An arginine on a helix, with valines close by on either side, is the most distinctive residue of this site on the response regulator receiver protein from Anaeromyxobacter. The binder was an antibody Fv, with residues numbered sequentially along each chain. All structures and changes in binding described here were computed, and none was confirmed by measurement.

Target sequence: MQTAPPPPSVLLLAHPTPASEDLFADLARREDLCLLRVATAAAANRTIDEMPVALVVTCPEVPVAAVESVLSHLERARPGTPVLAVRPRQPPEPAGWGERGVAVLRLPLLAGVLSRSIDVVLGMKRLG

Starting design: VH: QITLKESGPTLVKPTQTLTLTCTFSGFSLTTTLVSVSWIRQPPGKALEWLASIFYNDNKFYNPSLKSRLTVTKDTSKNQVVLTMTNMDPVDTATYYCARAWFFVLDYWGQGTLVTVSS VL: DIQMTQSPSSLSTSVGDRVTITCRASQDILIFLAWYQQKPGKAPKLLIYDADELQSGVASRFSGSGSGTDFTFTISSLQPEDVATYFCQQSFGFIFTFGQGTKLEIK

Co-folded model of the target and the binder:
């Protein structure tokens, strides 16, 4: 049926590492999401310009400067777009990310935490 | 500085509809991932979550009370309004509004006691 | 509906003692649990979120641990100003439920 709205697009900003491939594989099994993957902030910002991205997820190896570039771009091009940043416990991210729409998920990432956080951010109810 | 304040009637008769307004400052309900929640606490008893309204206008209600609750917002006035129908003496409680960011209620209003009696 | 059960319901102990309060969820809530302090006549105050993350401005004697269904809140050395009721809260999704609270008193 083509009468239902398309699934929301989730943009994954990730370097190609074994950890990021595991995150991609876990999310790619979800039929209720359209998962897009890019390796750089520049590619992420182009994708944000070209299509309605509902959420950006950043992997732990993505540097703060790349996340900052995407945040600044989202604020101009798609205000109100949330970011989930998967990060180590140290070093801390810059102050003020929460007010810019970033939720931080800390490593080690317990199985299911990313998927549930996506559900909450997008308002998607799943079987509990 | 983030503040929230509850306002509305302090005495309501059984069967009447309660309308409470949460007026807040120091943040906007247009900020991504932000929501405002209503929570009540009967005297000497546990907290009970009632409803939440998110920055993107998503609304969530306590399933046991959903038929009685409506939450709305006016982002230009920095206000959230709770309506609860068919009030009963068991609904006597302090009603709080609170800001939530993502999963947690990080700032609370002082609360307002609402008494339901004849 | 996710029920939260706290233990003990009340606790009386001495200044300087270690305090432990537990919270059990009726289903797996991963890490989505917060701890609040409520002093008499006041609104609750957030202490800990995501099971073990200390809220800014909260004293380091407070800590949390756990995941899944079993969670623990600890005060490493009880201070007089810690007399309060403590609540856990799950935020697994969009429905929030609270534990019934633990009243903490000083002997």
């Amino acid at each position: 049926m083509q009468t239902a709205p398309p699934p929301p697009s989730v943009l994954l900003l990730a370097h190609p590492t074994p950890a990021s491939e595991d995150l991609f594989a876990d999310l790619a099994r979800r039929e209720d999401l359209c998962l897009l993957r890019v390796a750089t902030a520049a590619a992420a910002n182009r994708t944000i310009d070209e299509m309605p991205v509902a959420l950006v997820v950043t992997c732990p190896e993505v540097p703060v400067a790349a996340v900052e570039s995407v945040l600044s771009h989202l604020e101009r091009a798609r205000p109100g777009t949330p970011v989930l940043a998967v990060r180590p416990r140290q070093p801390p991210e810059p102050a003020g990310w929460g007010e810019r729409g970033v939720a931080v998920l800390r490593l080690p990432l317990l199985a299911g935490v990313l998927s549930r956080s996506i559900d909450v951010v997008l308002g998607m109810k799943r079987l509990g | 500085q983030i503040t929230l304040k509850e306002s509305g009637p302090t005495l309501v008769k059984p069967t009447q509809t309660l309308t409470l307004t949460c007026t807040f400052s120091g943040f906007s309900l247009t900020t991504t991932l932000v929501s405002v929640s209503w929570i009540r606490q009967p005297p000497g008893k546990a907290l009970e979550w009632l409803a939440s309204i998110f920055y993107n206008d998503n609304k969530f209600y306590n399933p046991s009370l959903k038929s009685r609750l409506t939450v709305t917002k006016d982002t230009s006035k920095n206000q959230v309004v709770l309506t609860m129908t068919n009030m009963d003496p068991v609904d006597t409680a302090t009603y709080y509004c609170a800001r939530a960011w993502f999963f947690v209620l990080d700032y609370w209003g002082q609360g307002t006691l609402v008494t339901v009696s004849s | 509906d996710i029920q939260m059960t706290q233990s003990p319901s009340s606790l009386s102990t001495s200044v300087g003692d270690r305090v432990t309060i537990t919270c059990r969820a009726s289903q797996d809530i991963l890490i989505f649990l917060a701890w609040y302090q409520q002093k008499p006549g006041k609104a609750p105050k957030l202490l800990i979120y995501d099971a073990d993350e200390l809220q800014s401005g909260v004293a380091s004697r407070f800590s949390g641990s756990g995941s899944g269904t079993d969670f623990t809140f600890t005060i490493s050395s009880l201070q007089p100003e810690d007399v309060a009721t403590y609540f856990c809260q799950q935020s697994f999704g969009f429905i929030f439920t609270f534990g019934q609270g633990t009243k903490l008193e000083i002997k």

In the starting model, light-chain CDR1 and CDR3 gathered around that arginine, target Arg116. Heavy-chain CDR3 lay between the same helix and the strand carrying target Val102 and Ala103. This design served as the current lead until a variant outranked it.

The first variant changed heavy-chain threonine 32 to valine, where the CDR1 threonine rested against target Gly80, Pro82 and Gly101. With this edit, the binder was predicted to grip about as tightly as the current lead, which stayed in place. Valine kept the same partners, although heavy-chain Thr31 lost touch with target Glu99. The hydroxyl probably contributed little.

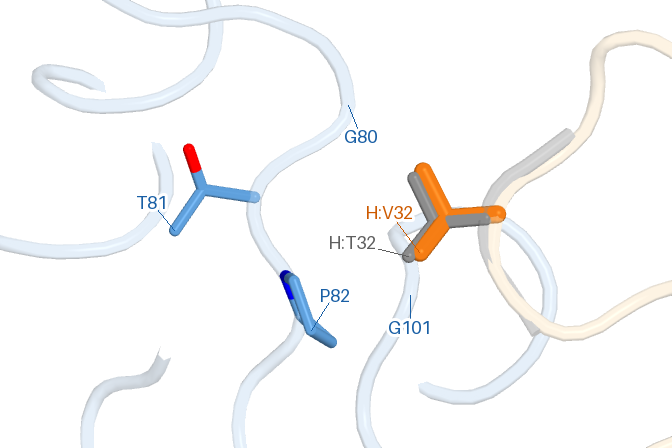
Heavy-chain threonine 32 (gray) to valine (orange), with target Gly80, Thr81, Pro82 and Gly101 in blue. Each close-up shows one of several predicted models, with close polar atoms joined by dashes; the text follows the consensus of the predictions, so the two can differ.

Heavy-chain phenylalanine 102 to glycine removed a CDR3 ring that lay against target Ala103, Ser117 and Val121. The edit was predicted to disfavor binding strongly and was dropped. No reliable bound structure emerged, but glycine presumably left the largely nonpolar space between strand and helix empty.

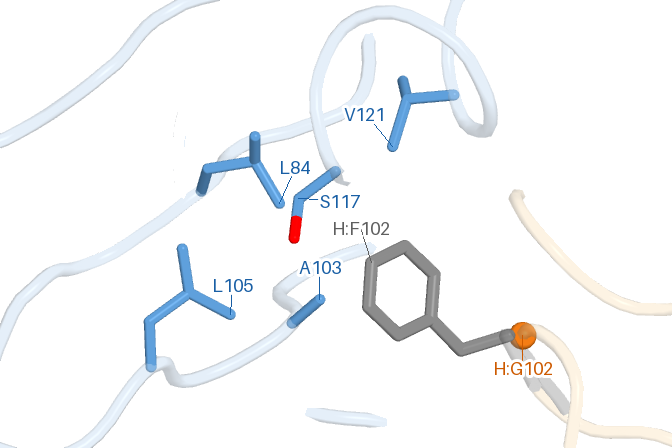
Heavy-chain phenylalanine 102 to glycine, overlaid on the earlier pose near target Leu84, Ala103, Ser117 and Val121.

Next door, heavy-chain tryptophan 101 to phenylalanine replaced a residue that touched target Gly98, Val102 and Ala103 and hydrogen-bonded to the Gly98 backbone. The computed verdict was beneficial, and this variant became the current lead. Phenylalanine kept the packing without the hydrogen bond, while heavy-chain Leu33 traded target Gly101 for Met124. The smaller ring may have fitted the strand more comfortably.

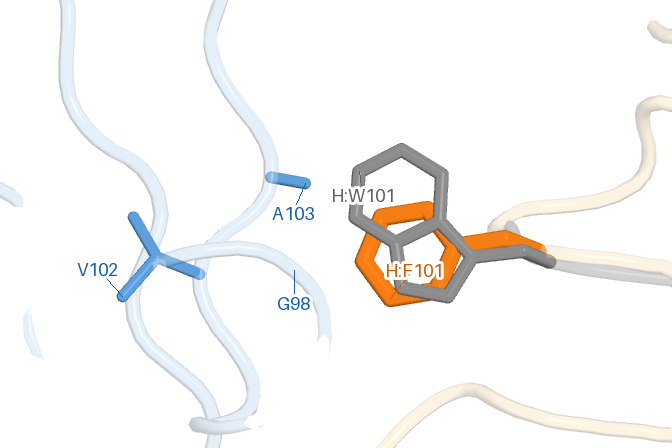
Heavy-chain tryptophan 101 to phenylalanine, beside target Gly98, Val102 and Ala103.

Heavy-chain phenylalanine 102 to histidine was paired with light-chain phenylalanine 32 to tyrosine. The heavy-chain ring now contacted target Leu84, Ala103, Ser117, Val120, Val121 and Met124, and the light-chain ring, in CDR1, met target Val113 and Arg116. Carrying both edits, the binder formed a far weaker predicted interaction than the current lead and could not be placed with confidence. A polar imidazole among greasy side chains was a plausible cause, though the tyrosine may have contributed.

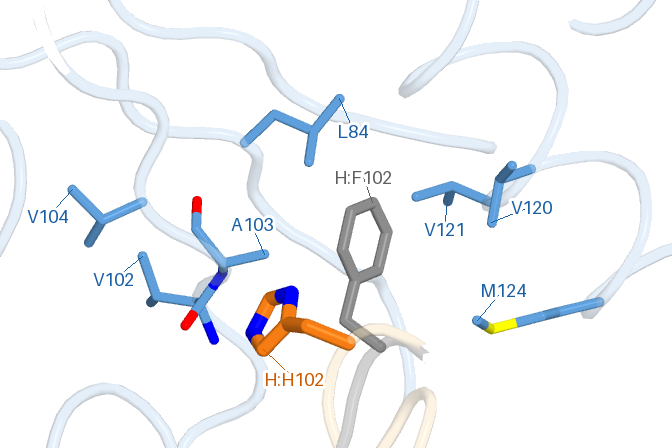
Heavy-chain phenylalanine 102 to histidine, overlaid on the earlier pose among target Leu84, Ala103, Val120, Val121 and Met124.

Light-chain glutamate 53 to lysine reversed a CDR2 charge that formed a salt bridge with target Arg89. The edit compromised the predicted affinity and was not kept. Lysine only grazed target Arg106, and the likely cost was replacing an ion pair with a positive charge near arginines.

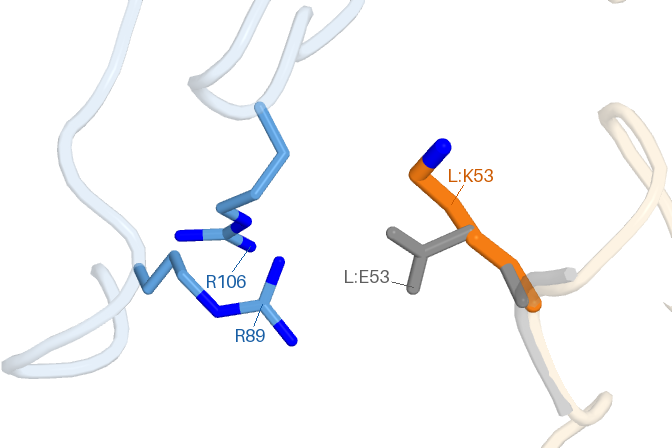
Light-chain glutamate 53 to lysine, with target Arg89 and Arg106.

Another variant combined heavy-chain leucine 33 to tyrosine with heavy-chain tyrosine 55 to aspartate. The CDR1 leucine sat against target Pro82 and Met124, while the CDR2 tyrosine brushed target Gly80 and Lys125. The expected effect on affinity was severely detrimental. The model gave no dependable pose, so crowding at heavy-chain position 33 remained a guess that could not be separated from the effect of the new charge.

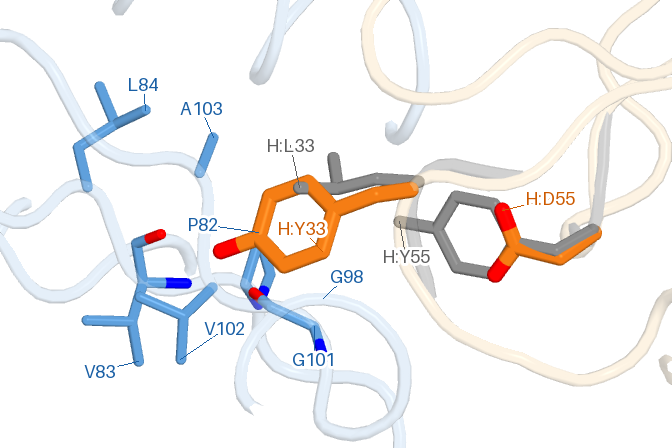
Heavy-chain leucine 33 to tyrosine and tyrosine 55 to aspartate, overlaid on the earlier pose near target Pro82, Leu84 and Gly101.

Heavy-chain threonine 32 to histidine put a ring at the position facing target Gly80, Pro82 and Gly101. Once it was made, the binder was predicted to hold the target more loosely than the current lead. Histidine kept those partners and hydrogen-bonded to the backbone of target Thr81. Heavy-chain Asn58 also gained a bond to the backbone of target Leu127, and heavy-chain Phe101 reached target Gly101. These contacts did not explain the decline.

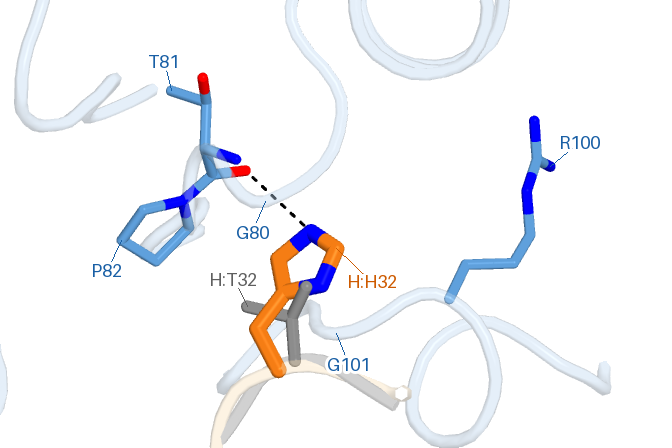
Heavy-chain threonine 32 to histidine, beside target Gly80, Thr81, Pro82 and Gly101.

Heavy-chain asparagine 56 to isoleucine came with light-chain phenylalanine 32 to aspartate. The CDR2 asparagine hydrogen-bonded to the backbone of target Met124, and the phenylalanine leaned on target Val113 and Arg116. Together the edits heavily disfavored computed binding, leaving no trustworthy pose. Isoleucine has no side-chain group for hydrogen bonding and aspartate offers little nonpolar surface, so either could have been responsible.

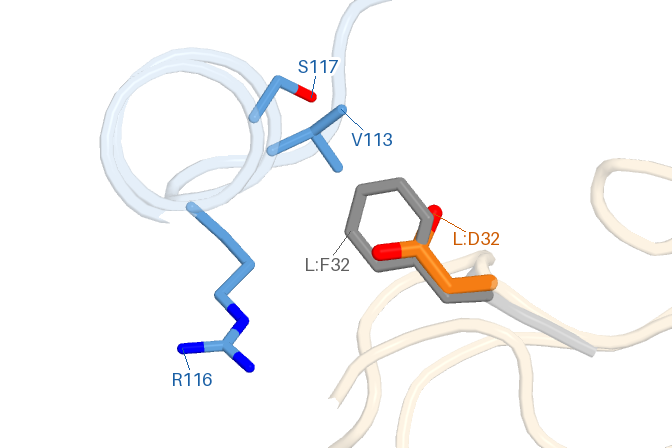
Light-chain phenylalanine 32 to aspartate, overlaid on the earlier pose beside target Val113, Arg116 and Ser117.

Light-chain isoleucine 31 to proline altered a CDR1 residue in contact with target Val113. The predicted verdict was strongly detrimental. Proline still touched target Val113 and added Leu110, so the contacts offered no clear reason. Its ring may have constrained the loop or matched the surface less well than branched isoleucine.

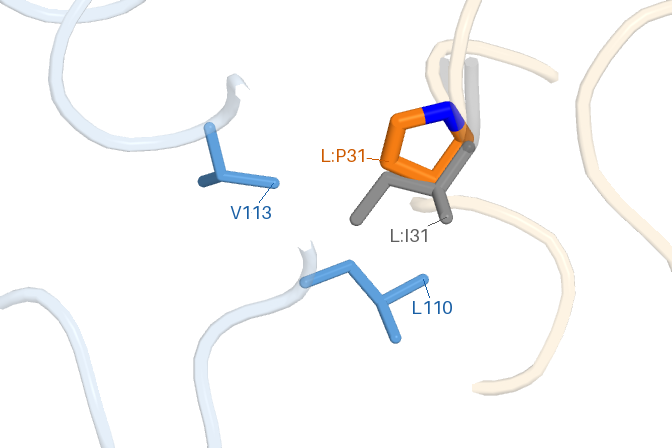
Light-chain isoleucine 31 to proline near target Leu110 and Val113, with the earlier binder overlaid on the new pose.

Heavy-chain phenylalanine 60 to alanine was tried with light-chain phenylalanine 92 to tyrosine. The former ring, in CDR2, only skimmed target Gly123. The latter, in CDR3, lay against target Arg116, with a backbone hydrogen bond joining the residues. The modelled interaction was stronger than that of the current lead, and both edits were carried forward.

Tyrosine preserved the contacts with target Arg116, and alanine just reached target Leu127. Heavy-chain Phe54 gained packing against target Leu127 and heavy-chain Asn58 bonded to the backbones of target Lys125 and Leu127, while heavy-chain Phe102 lost target Met124. Removing a bulky ring may have let heavy-chain CDR2 settle against the target's tail, but neither edit was tested alone.

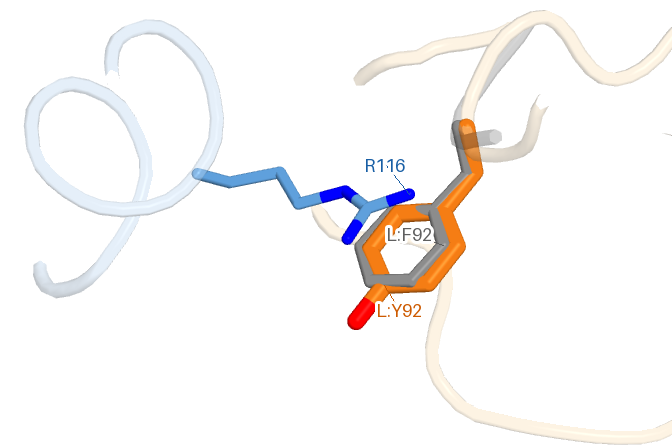
Light-chain phenylalanine 92 to tyrosine, beside target Arg116.

Light-chain isoleucine 31 to phenylalanine enlarged the side chain resting on target Val113. Predicted affinity was badly compromised. The ring touched target Leu110 and Val113, but light-chain Leu30 lost target Gly112 and light-chain Phe32 lost target Val113. Taken with the proline result, this suggested that isoleucine's shape helped seat the whole loop.

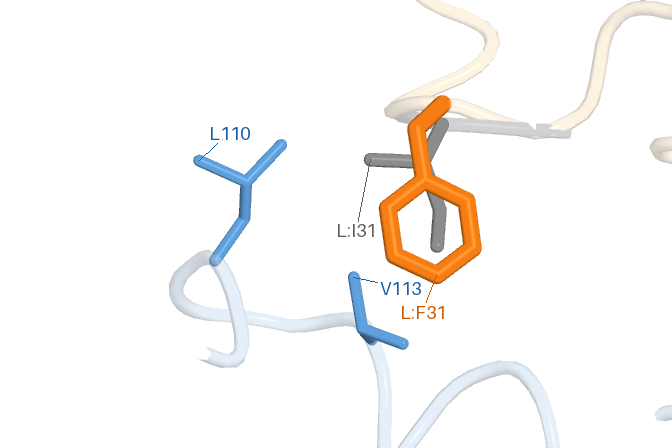
Light-chain isoleucine 31 to phenylalanine, with target Leu110 and Val113.

Heavy-chain threonine 32 to valine was tried again on the updated lead, where threonine still met target Gly80, Pro82 and Gly101. Essentially no effect on affinity was predicted, and threonine stayed. Valine made the same contacts, consistent with a position where compact shape mattered more than polarity.

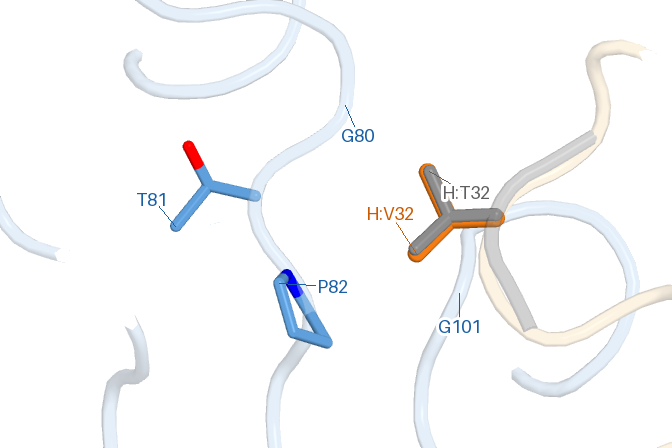
Heavy-chain threonine 32 to valine, facing target Gly80, Thr81, Pro82 and Gly101.

Light-chain phenylalanine 94 to leucine trimmed a CDR3 side chain that spanned target Val120, Gly123, Met124 and Leu127. The binder was expected to grip about as tightly as the current lead, and the edit was not adopted. Leucine retained only target Gly123 and Leu127, and heavy-chain Asn58 lost its bond to target Leu127. A smaller hydrophobic residue was apparently enough here.

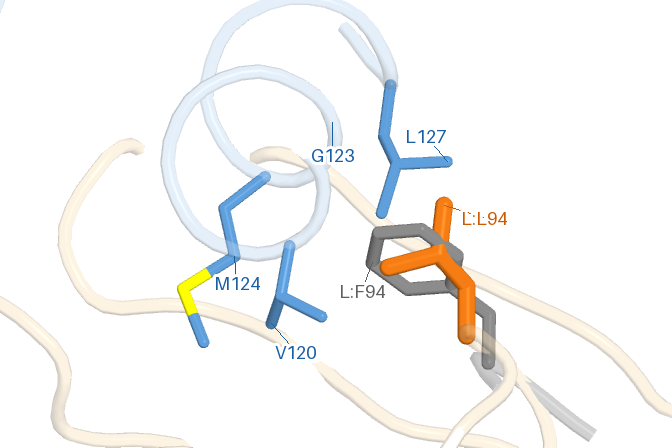
Light-chain phenylalanine 94 to leucine, among target Val120, Gly123, Met124 and Leu127.

Light-chain phenylalanine 32 to isoleucine, made on its own, replaced the ring against target Val113 and Arg116. It was predicted to disfavor binding sharply. Isoleucine kept only target Arg116, and target Met124 lost contact with heavy-chain Leu33, heavy-chain Phe103 and light-chain Phe94. Losses in both chains suggested that this phenylalanine helped set how the Fv lay along the helix.

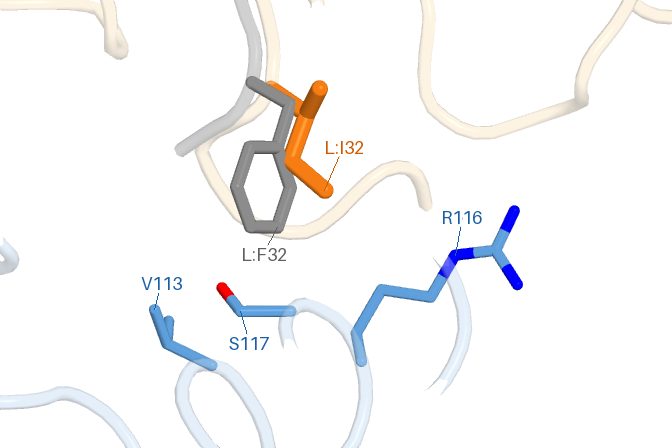
Light-chain phenylalanine 32 to isoleucine, beside target Val113, Arg116 and Ser117.

Heavy-chain phenylalanine 103 to leucine changed the CDR3 residue lying over target Val120 and Met124. The computed verdict was beneficial, making this variant the current lead. Leucine had the same partners, so contacts alone did not account for the gain. A smaller aliphatic group may have nestled against the helix with less strain.

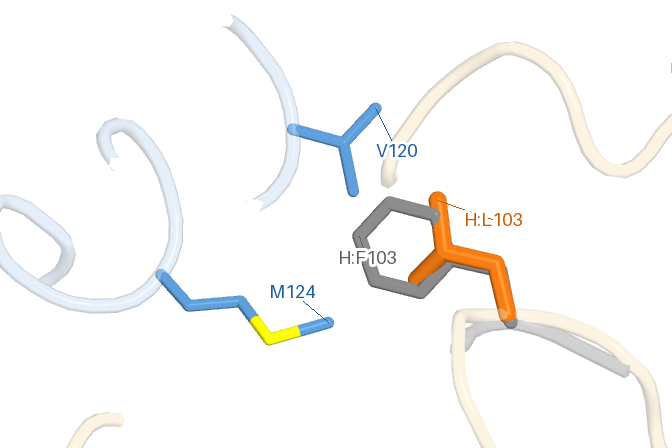
Heavy-chain phenylalanine 103 to leucine, with target Val120 and Met124.

Heavy-chain phenylalanine 102 to arginine was combined with light-chain phenylalanine 94 to tyrosine. The heavy-chain ring touched target Leu84, Ala103, Ser117, Val120 and Val121, and the light-chain ring covered target Val120, Gly123, Met124 and Leu127. The predicted interaction was weaker than that of the current lead. Arginine kept only target Ala103, while heavy-chain Leu33 picked up target Val121. Tyrosine held its packing and added hydrogen bonds to the backbones of target Val120 and Met124. A charge in place of the nonpolar ring probably outweighed those bonds, although the edits were not separated.

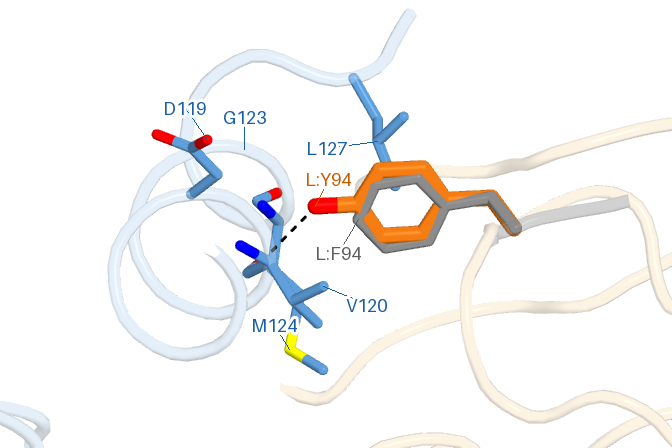
Light-chain phenylalanine 94 to tyrosine, near target Val120, Gly123, Met124 and Leu127.

Heavy-chain leucine 103 to glutamate came with light-chain tyrosine 92 to tryptophan. Leucine contacted target Val120 and Met124, and tyrosine had both packing and a backbone hydrogen bond with target Arg116. The expected effect on affinity was detrimental. Glutamate formed a salt bridge with target Arg116 and kept Val120 but lost Met124, while tryptophan lay against the arginine without the hydrogen bond. The ion pair may not have repaid those losses or the cost of burying a carboxylate, and neither edit could be singled out.

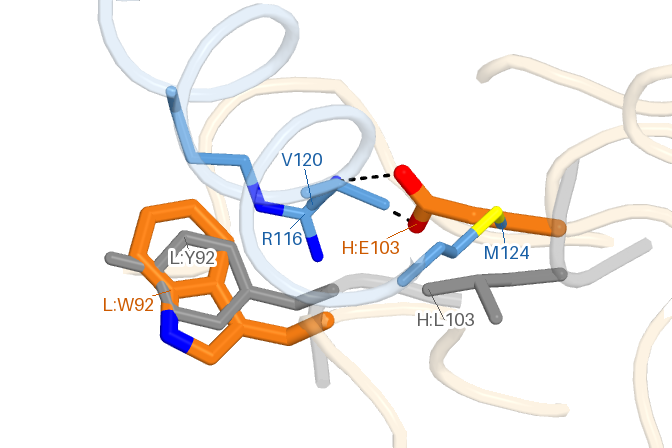
Heavy-chain leucine 103 to glutamate and light-chain tyrosine 92 to tryptophan, with target Arg116, Val120 and Met124.

The best design overall carried heavy-chain phenylalanine 60 to alanine, tryptophan 101 to phenylalanine and phenylalanine 103 to leucine, together with light-chain phenylalanine 92 to tyrosine. Its predicted binding was far better than that of the start, and its interface was modelled with confidence.

Final design: VH: QITLKESGPTLVKPTQTLTLTCTFSGFSLTTTLVSVSWIRQPPGKALEWLASIFYNDNKAYNPSLKSRLTVTKDTSKNQVVLTMTNMDPVDTATYYCARAFFLVLDYWGQGTLVTVSS VL: DIQMTQSPSSLSTSVGDRVTITCRASQDILIFLAWYQQKPGKAPKLLIYDADELQSGVASRFSGSGSGTDFTFTISSLQPEDVATYFCQQSYGFIFTFGQGTKLEIK

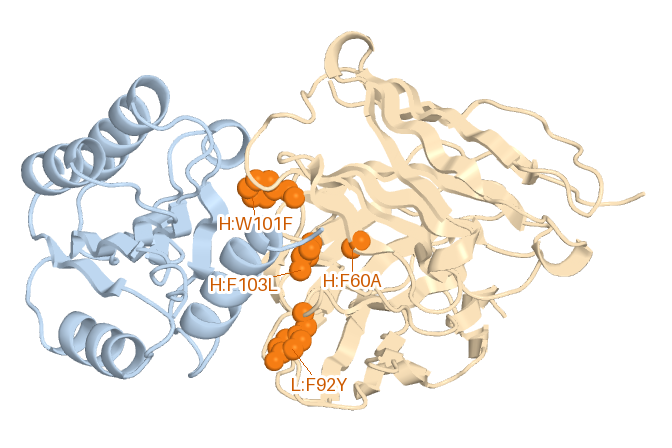
The whole final complex, with the target in pale blue, the binder in pale orange and side chains that differ from the start as orange spheres.

The predictions favored a hydrophobic heavy-chain CDR3 of moderate bulk, with Phe101 on target Gly98, Val102 and Ala103, Phe102 between strand and helix, and Leu103 over target Val120 and Met124. Around target Val113 and Arg116 they favored light-chain Ile31 and Phe32, and opposite target Arg89 an acidic light-chain residue 53. Heavy-chain Ala60 and light-chain Tyr92 were supported only as a pair, in a model where heavy-chain Asn56 and Asn58 bonded to the backbone near the target's end. There was some latitude for threonine or valine at heavy-chain 32, and for phenylalanine or leucine at light-chain 94.

The predictions argued against removing the ring at heavy-chain 102, reshaping light-chain 31 or 32, putting histidine at heavy-chain 32 or reversing the charge at light-chain 53. On the evidence of paired edits, they also disfavored polar or charged residues at heavy-chain 102 and 103. Added hydrogen bonds and salt bridges did not reliably improve predicted binding at this site, where well-fitted nonpolar side chains appeared to count for more.